The target is the protein Bdm homolog from Escherichia coli O157:H7.

Target sequence: MFTYYQAENSTAEPALVNAIEQGLRAEHGVVTEDDILMELTKWVEASDNDILSDIYQQTINYVVSGQHPTL

Starting antibody Fv, with each chain numbered sequentially: VH: QVQLQQSGPRLVRPSQTLSLTCAISGDSVTNSGVLWSWIRQSPSRGLEWLGRTQYKSKWRNKYAVSVESRITVNPDTSRNQFTLQLNSVTPEDTALYYCARMIIEPRSDDDFNYWGQGTLVTVSS VL: QSALTQPASVSGSPGQSITISCTGTSSDKGLMLGVHWYQQHPDKAPKVLLYEVSKRASGVSSRFSGSKSGNTASLTISGLQAEDQADYHCQSYDSNLYTVFGGGTKLTVL

In silico complex, binder last:
């Protein structure tokens, strides 16, 4: 049975943020928290999959809450 | 060139439903990159986003919390337009209403947010 | 009260530079996602000037520039001209991707 993603007990948010950061750093060099948040926002807009959109939204909430290590 | 043409009544009585139409030319209401939006403007509240519809494999709506119990935004693909319905209006709903073509991620110098011409709607006995 | 705070009015003389601020609360980092700026002349719909903080819309003079520092975005207009007299609105998204507008700023060119 496919289980819906849970933000509080998941390691997906740090991994997703790190993947986005690595991609943006490779393209632009310097990456800010705002860059990561704007990329996630674009992913929510582009997705037609409600499960993925929820994951992206939960990742936004994770970053905004200050839970991700800075830098 | 994208143009948004509004139509609808300018006077609505309290407790009735406000209904406005936004006809689209130069783009399709099914363009998935677009948030087809309604915004209103009043001297006391400034610009106030009401809600929007977007086609992404199916129609997806978001409404401002302040009006979510009373608002519906309906696309019409056959006429390439979208409508605003706001139920149970009061005089506080008196405003200049705009439809707008909005995008979270605008591409280059091409198409940006286009707005309709505006419709001043008065809610009064 | 608006989630984005703008000064109600600013003024300047032709040729001067002015700055209009747009500030979200410091406790809502998601509030300032992708700040846009609109110019609105009397009896006309708003028109986008800047999007995503500092990118100019097509046909917009380089006299208009934007920046963001912390929870405050700024629109700067250099070389003020009479035609710049208008209302200016900032727009962003909150962390739930709901659209929010500032209260608007009336620019008077003296």
């Amino acid at each position: 049975m496919f289980t819906y993603y849970q933000a509080e007990n998941s390691t997906a948010e740090p991994a997703l943020v790190n993947a986005i950061e690595q991609g943006l750093r490779a393209e632009h060099g310097v990456v800010t928290e705002d860059d990561i948040l704007m990329e996630l926002t674009k992913w929510v807009e582009a997705s037609d999959n409600d499960i993925l959109s929820d994951i992206y939204q939960q990742t936004i909430n994770y970053v905004v809450s200050g839970q991700h290590p800075t830098l | 060139q994208v143009q948004l043409q509004q139509s609808g009544p300018r006077l609505v009585r309290p407790s009735q439903t406000l209904s406005l139409t936004c006809a689209i030319s130069g783009d399709s209401v099914t363009n998935s990159g677009v948030l087809w939006s309604w915004i209103r403007q009043s001297p006391s509240r400034g610009l106030e986003w009401l809600g929007r519809t977007q086609y992404k494999s199916k129609w997806r709506n978001k409404y401002a919390v302040s009006v979510e119990s009373r608002i519906t935004v309906n696309p019409d693909t056959s006429r390439n337009q979208f409508t605003l319905q706001l139920n149970s209006v009061t005089p506080e709903d008196t405003a200049l209403y705009y439809c707008a073509r909005m995008i979270i991620e605008p591409r280059s110098d091409d198409d940006f947010n286009y707005w309709g011409q505006g419709t001043l709607v008065t809610v009064s006995s | 009260q608006s989630a984005l705070t703008q000064p109600a009015s600013v003024s300047g003389s032709p040729g001067q530079s002015i700055t209009i601020s747009c500030t979200g609360t410091s406790s809502d980092k998601g509030l300032m996602l992708g700040v846009h700026w609109y110019q609105q002349h009397p009896d006309k719909a708003p028109k986008v000037l800047l999007y995503e903080v500092s990118k100019r819309a097509s046909g917009v003079s380089s006299r208009f520039s934007g920046s963001k520092s912390g929870n405050t975005a700024s629109l700067t207009i250099s070389g003020l001209q009479a035609e710049d007299q208008a209302d200016y609105h900032c727009q962003s998204y909150d962390s739930n991707l709901y659209t929010v507008f500032g209260g608007g700023t009336k620019l008077t060119v003296l």

All structures and outcomes here are computational predictions that have not been tested by experiment.

## Trial 1: VL E52Y

Put simply, VL E52Y is predicted to make the binder hold the target less tightly than its parent, the best design so far. In CDR-L2, Glu52 only grazes target Met38 and Lys42, and the tyrosine cannot be placed reliably. Removing a negative charge near Lys42 may be the cost, or the ring may be too bulky. The starting design remains the parent.

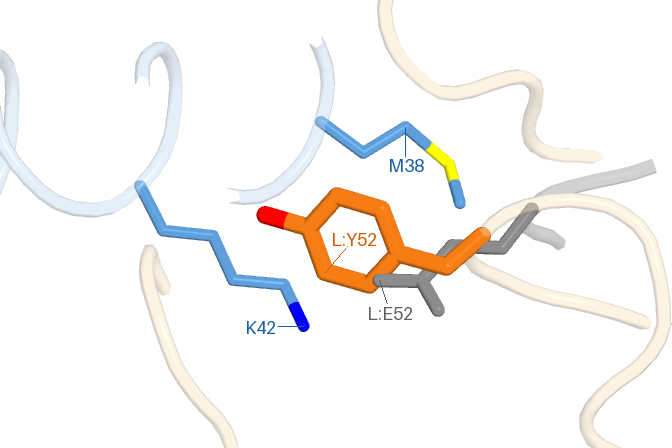
VL E52Y, with the old side chain in gray, the new one in orange, and target Met38 and Lys42 in blue. Throughout, dashed lines are the polar contacts of just the one model drawn; some don't hold up in repeat predictions, and the text doesn't count them.

## Trial 2: VH K56L and VL S95T

With VH K56L and VL S95T, predicted binding comes out weaker than for the parent. In CDR-H2, Lys56 hydrogen-bonds to the target backbone at Val44, Glu45 and Ser47, while the backbone of Ser95 in CDR-L3 bonds to target Gln57. Neither replacement has a well-defined position. A leucine side chain cannot donate hydrogen bonds, which may explain the loss, but the threonine could also contribute. Both are dropped.

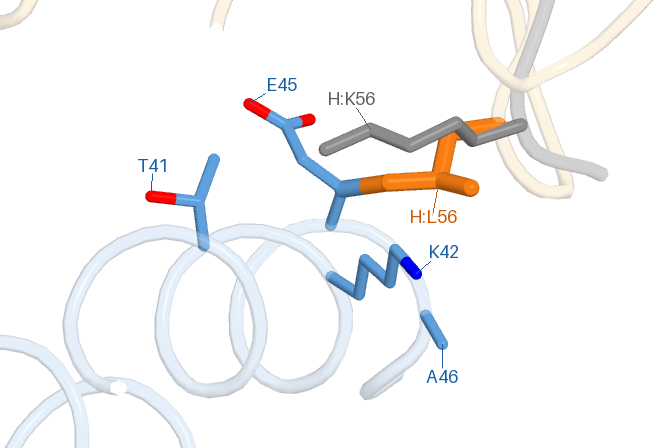
VH K56L near target Thr41, Lys42, Glu45 and Ala46, with the old binder laid onto the new pose.

## Trial 3: VH I104K

Compared with the parent, the predicted outcome for VH I104K is a wash. Ile104, in CDR-H3, rests against target Glu45. A lysine could in principle pair with that carboxylate, but its placement is too uncertain to support a salt bridge. Isoleucine stays.

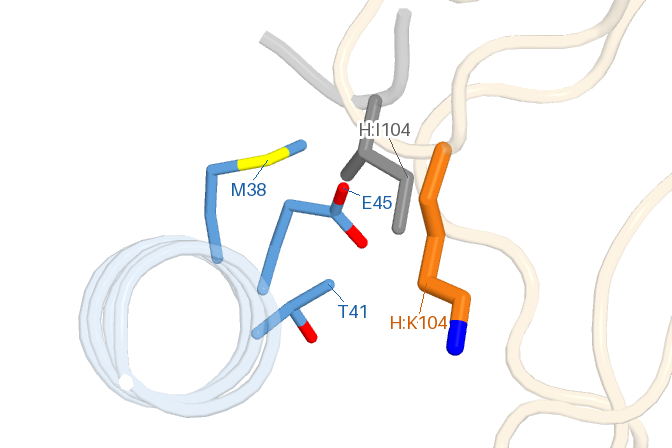
VH I104K with target Met38, Thr41 and Glu45.

## Trial 4: VH E105K

Under VH E105K, the computed affinity moves downward. In the parent, Glu105 of CDR-H3 lies against target Lys42. The variant's geometry is unresolved, but reversing the charge would put two lysines close together, so repulsion is a reasonable inference. The substitution is discarded.

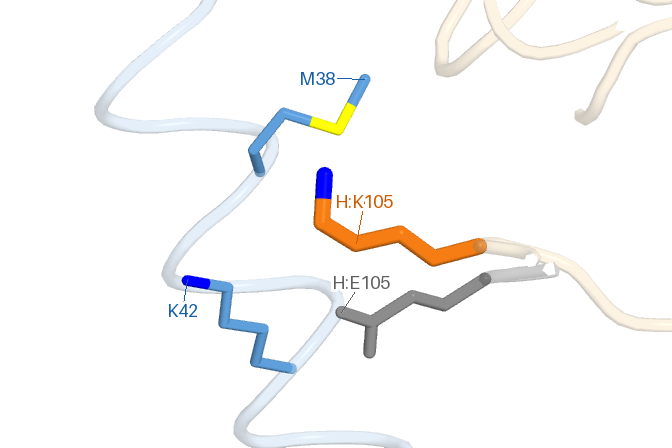
VH E105K beside target Met38 and Lys42, with the old binder superimposed on the new pose.

## Trial 5: VH K56N and VH I104N

As a result of VH K56N and VH I104N, predicted affinity is neither gained nor lost. VH Asn56 still hydrogen-bonds to the target backbone, now at Ala46 and Ser47, while VH Asn104 only brushes target Glu45. Elsewhere in CDR-H3, Glu105 leaves target Lys42, Pro106 settles against target Lys42 and Ala46, and Arg107 forms a salt bridge with target Glu39. The gains and losses appear to balance, and the pair is not kept.

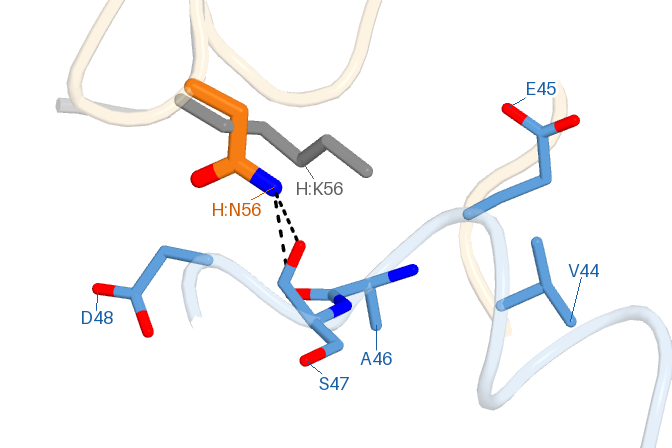
VH K56N with the target stretch from Val44 to Asp48.

## Trial 6: VL L97Y

After VL L97Y, modelled binding deteriorates. Leu97, in CDR-L3, sits against Thr41 and Val44 on a target helix, where a branched aliphatic side chain suits their methyl groups. The tyrosine finds no clear placement, perhaps because its larger, polar-tipped ring does not fit that space. Leucine is retained.

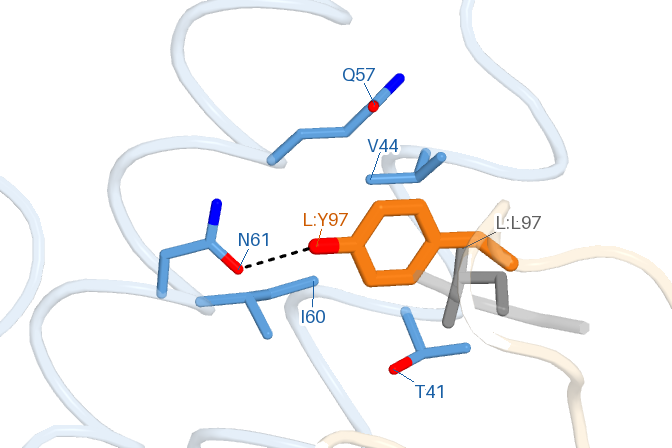
VL L97Y among target Thr41, Val44, Gln57, Ile60 and Asn61.

## Trial 7: VH R60Y

In short, VH R60Y is expected to leave the binder holding the target about as tightly as before. Arg60, in CDR-H2, forms a salt bridge with target Asp50 and a hydrogen bond to the backbone of target Asp48. Tyrosine instead lies against Asp50 and hydrogen-bonds to it. VH Ser57 loses its bond to Asp48, while VH Leu35 meets target Glu45 and VL Ser95 meets target Val64. A neutral donor seems able to stand in for the charge, but the parent is unchanged.

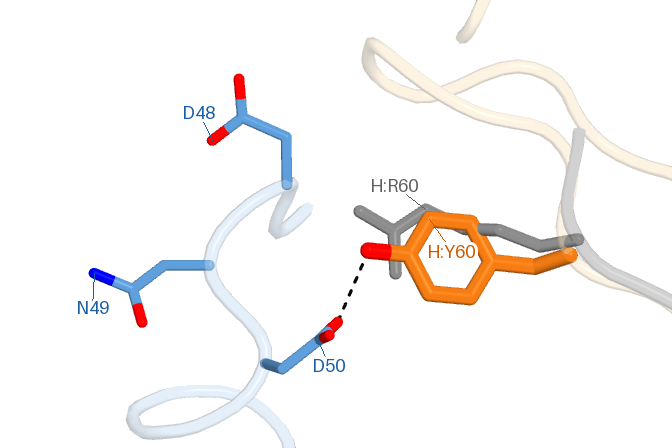
VH R60Y with target Asp48, Asn49 and Asp50.

## Trial 8: VL K29G

With VL K29G, computed binding comes out about equal to the parent's. Lys29, in CDR-L1, forms a salt bridge with target Glu33, whereas glycine merely skims target Val64. VH Lys56 also loses packing. In exchange, VH Gln54 hydrogen-bonds to target Glu45, VH Glu105 meets target Met38, and VL Met32 meets target Ile60. Either the salt bridge contributes little or these contacts offset its loss. Lysine stays.

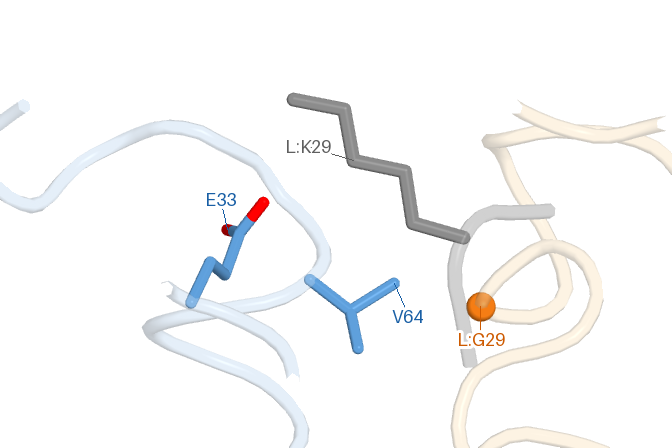
VL K29G with target Glu33 and Val64.

## Trial 9: VH S57Y and VH I103K

Relative to the parent, the predicted outcome for VH S57Y with VH I103K is a loss. Ser57 of CDR-H2 hydrogen-bonds to target Asp48, while Ile103 of CDR-H3 has no lasting contact with the target. Neither new residue is located with confidence. Tyrosine may be too long to reproduce the serine's bond, or lysine may disturb CDR-H3, and this trial cannot separate the two. Both are discarded.

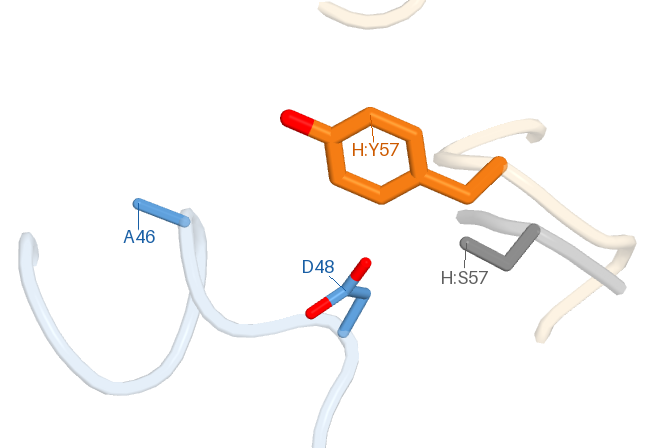
VH S57Y next to target Ala46 and Asp48.

## Trial 10: VH K58N and VH I104R

Under VH K58N and VH I104R, the modelled affinity falls. In the parent, Lys58 of CDR-H2 forms a salt bridge with target Asp50, and VH Ile104 touches target Glu45. The variant's contacts are uncertain. Because VH position 104 tolerates lysine, the missing charge at 58 is the likelier cause, although the bulkier arginine cannot be excluded. Neither is carried forward.

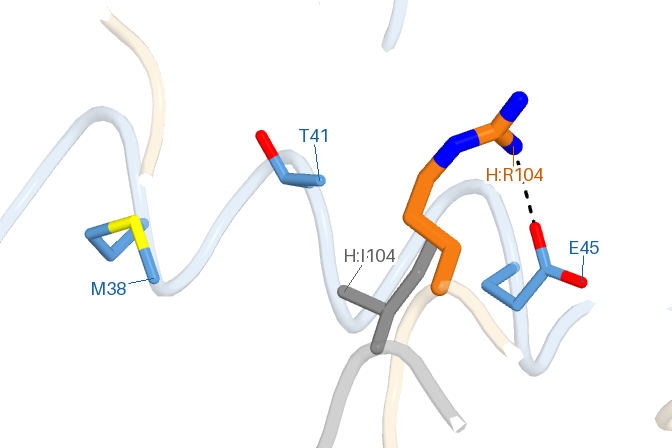
VH I104R with target Met38, Thr41 and Glu45.

## Trial 11: VH G33R

As a result of VH G33R, the binder is predicted neither to gain nor to lose affinity. This CDR-H1 position makes no consistent contact with the target as either glycine or arginine. VH Lys56 loses some of its hold on target Glu45 and Ser47, while VH Glu105 reaches target Met38 and VL Ser95 reaches target Val64. Extra positive charge seems to offer little without a partner in reach, and glycine stays.

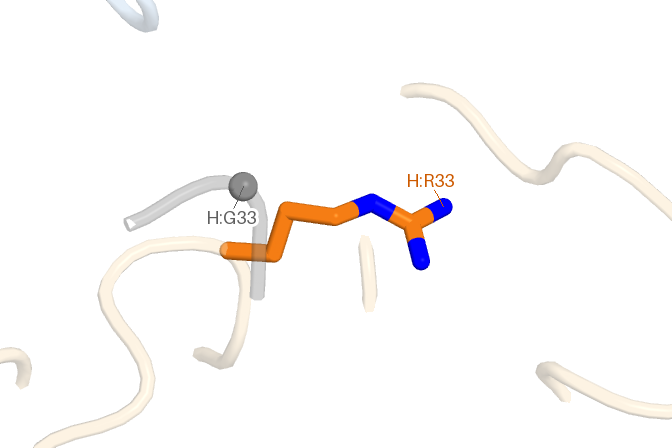
VH G33R, with no target residue close enough to be drawn.

## Trial 12: VL G30I

After VL G30I, predicted binding probably deteriorates. Gly30, in CDR-L1, makes only glancing contact with target Val64. Isoleucine might seem a good match for that nonpolar neighbour, yet it has no dependable placement. If the loss is real, the loop may need the small size or backbone freedom of glycine. The substitution is not kept.

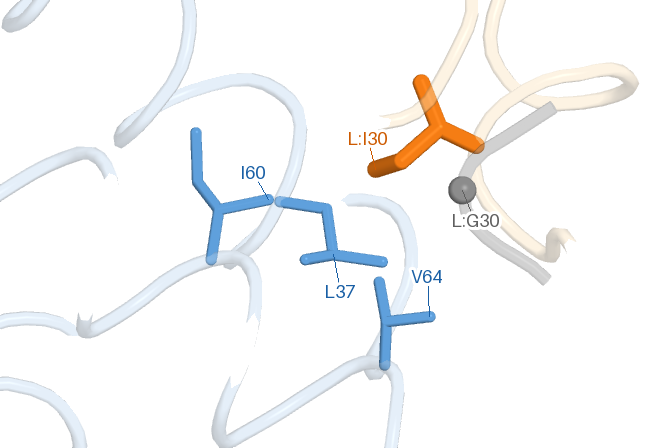
VL G30I with target Leu37, Ile60 and Val64.

## Trial 13: VL K29D

Put simply, VL K29D is predicted to leave the binder sticking to the target much as before. Aspartate gives up the lysine's salt bridge to target Glu33 and finds no stable partner, while nearby VL Leu31 comes to rest on target Val64. As with glycine, the salt bridge looks dispensable. The parent stands.

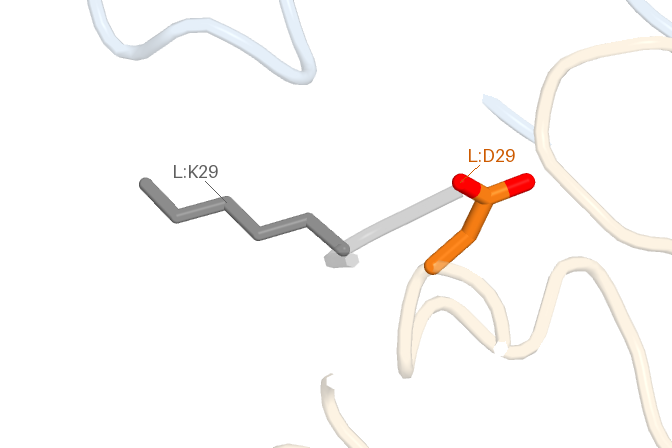
VL K29D, with the old binder laid onto the new pose and no target residue near enough to draw.

## Trial 14: VL K29E

With VL K29E, modelled binding comes out weaker than for the parent. Glutamate cannot keep the salt bridge to target Glu33, and where it sits is unclear. Neither the lost bridge nor the reversed charge is a sufficient explanation, since aspartate shares both. The longer side chain may matter, but the contacts do not settle this. Lysine is retained.

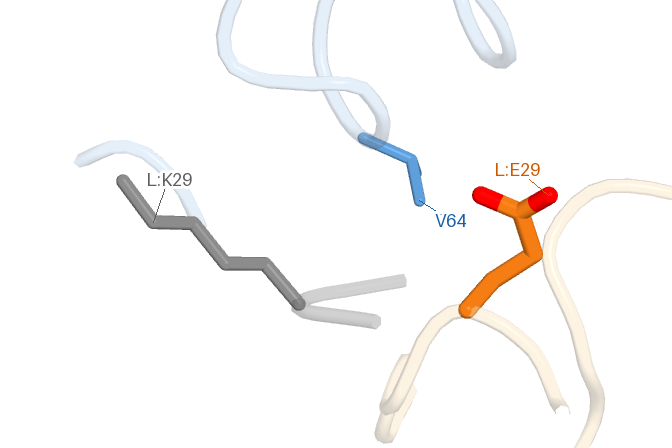
VL K29E with target Val64, the old binder superimposed on the new pose.

## Trial 15: VH L35Y and VL Y93K

Against the parent, the predicted outcome for VH L35Y with VL Y93K is a gain. Neither original residue engages the target steadily. Now Lys93 of CDR-L3 forms a salt bridge with target Glu45, which Tyr35 of CDR-H1 also touches lightly. VH Lys56 trades its bonds to the target backbone at Val44 and Ser47 for bonding at Ala46, and VL Leu33 gains contact with target Met38. The new charge pair plausibly helps, but neither substitution is tested alone. Both enter the new parent.

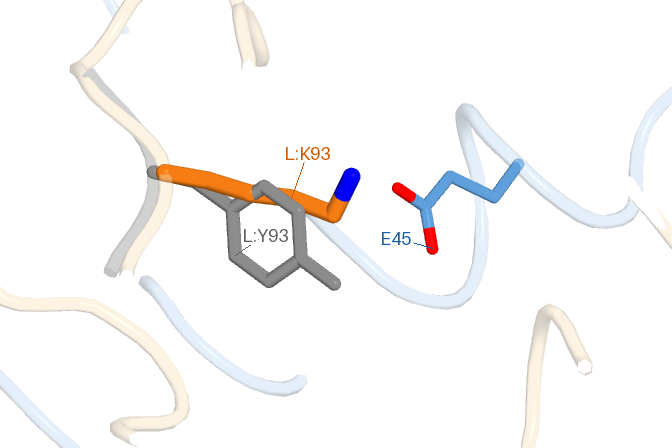
VL Y93K with target Glu45.

## Trial 16: VH R60K

Under VH R60K, the computed affinity hardly moves. Lysine keeps the salt bridge with target Asp50 and the packing against target Asp48, and its hydrogen bond to the target backbone shifts from Asp48 to Ser47. Among other adjustments, VL Glu52 pairs with target Lys42 while VL Leu33 loses target Met38. Arginine, tyrosine and lysine can all donate a hydrogen bond to Asp50, which may be why they fare alike. The parent keeps arginine.

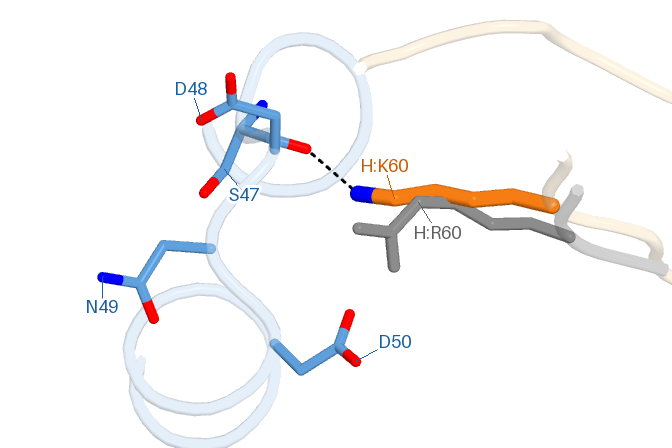
VH R60K with target Ser47, Asp48, Asn49 and Asp50.

## Trial 17: VL L33F

As a result of VL L33F, a slight amount of predicted affinity is gained. In CDR-L1, phenylalanine lies against target Leu37 and Met38, just as leucine does. With the partners unchanged, the small benefit may come from the broader ring covering this nonpolar helical surface more fully. The substitution is carried into the parent.

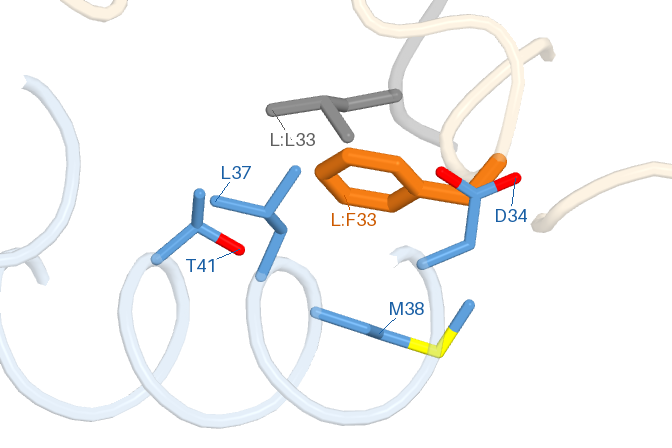
VL L33F with target Asp34, Leu37, Met38 and Thr41.

## Trial 18: VL G34L

After VL G34L, modelled binding improves. Gly34, in CDR-L1, has no side chain and no persistent contact with the target, whereas leucine reaches target Met38. It probably fills unused space beside VL Phe33 and shields more of the methionine from water. The substitution is kept.

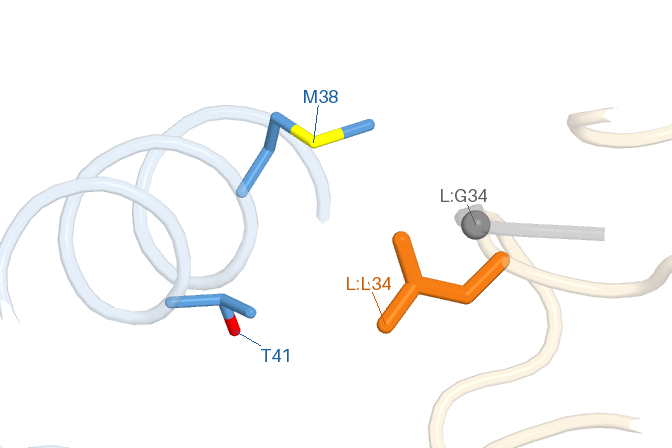
VL G34L with target Met38 and Thr41.

## The final design and what the target wants

The best design carries VH L35Y together with VL L33F, G34L and Y93K. It is predicted to bind far better than the starting design, and its modelled interface is moderately confident.

Final sequence: VH: QVQLQQSGPRLVRPSQTLSLTCAISGDSVTNSGVYWSWIRQSPSRGLEWLGRTQYKSKWRNKYAVSVESRITVNPDTSRNQFTLQLNSVTPEDTALYYCARMIIEPRSDDDFNYWGQGTLVTVSS VL: QSALTQPASVSGSPGQSITISCTGTSSDKGLMFLVHWYQQHPDKAPKVLLYEVSKRASGVSSRFSGSKSGNTASLTISGLQAEDQADYHCQSKDSNLYTVFGGGTKLTVL

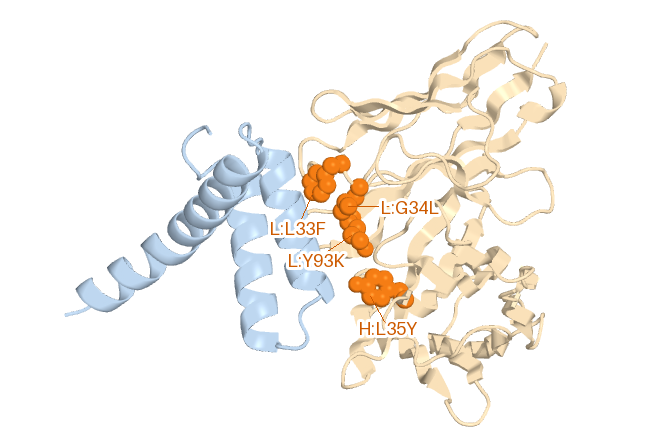
The whole final complex, with the target in pale blue, the binder in pale orange, and side chains that differ from the start as orange spheres.

On the target's helices, the predictions favor nonpolar side chains of suitable size: VL Phe33 and Leu34 over target Leu37 and Met38, and VL Leu97 against target Thr41, Val44 and Ile60. Nearby acidic residues are met by lysines. VL Lys93, favored in combination with VH Tyr35, pairs with target Glu45, and VL framework Lys68 pairs with target Asp34. VH Ile104 also rests on Glu45 but tolerates some replacement, and the backbone of VL Ser95 bonds to target Gln57.

Along the target stretch from Glu45 to Asp50, the predictions favor hydrogen-bond donors and positive charge in CDR-H2. That means a donor to the target backbone at VH 56, a small hydroxyl at VH 57 for target Asp48, and, for target Asp50, lysine at VH 58 with arginine, lysine or tyrosine at VH 60. The evidence for positions 56 to 58 is less direct, because they change only in paired substitutions.

The predictions argue against tyrosine at VL 52 or 97, lysine at VH 105 near target Lys42, glutamate at VL 29, and probably isoleucine at VL 30. Overall, they favor preserving the established core contacts while giving idle positions a side chain that reaches a chemically matching partner.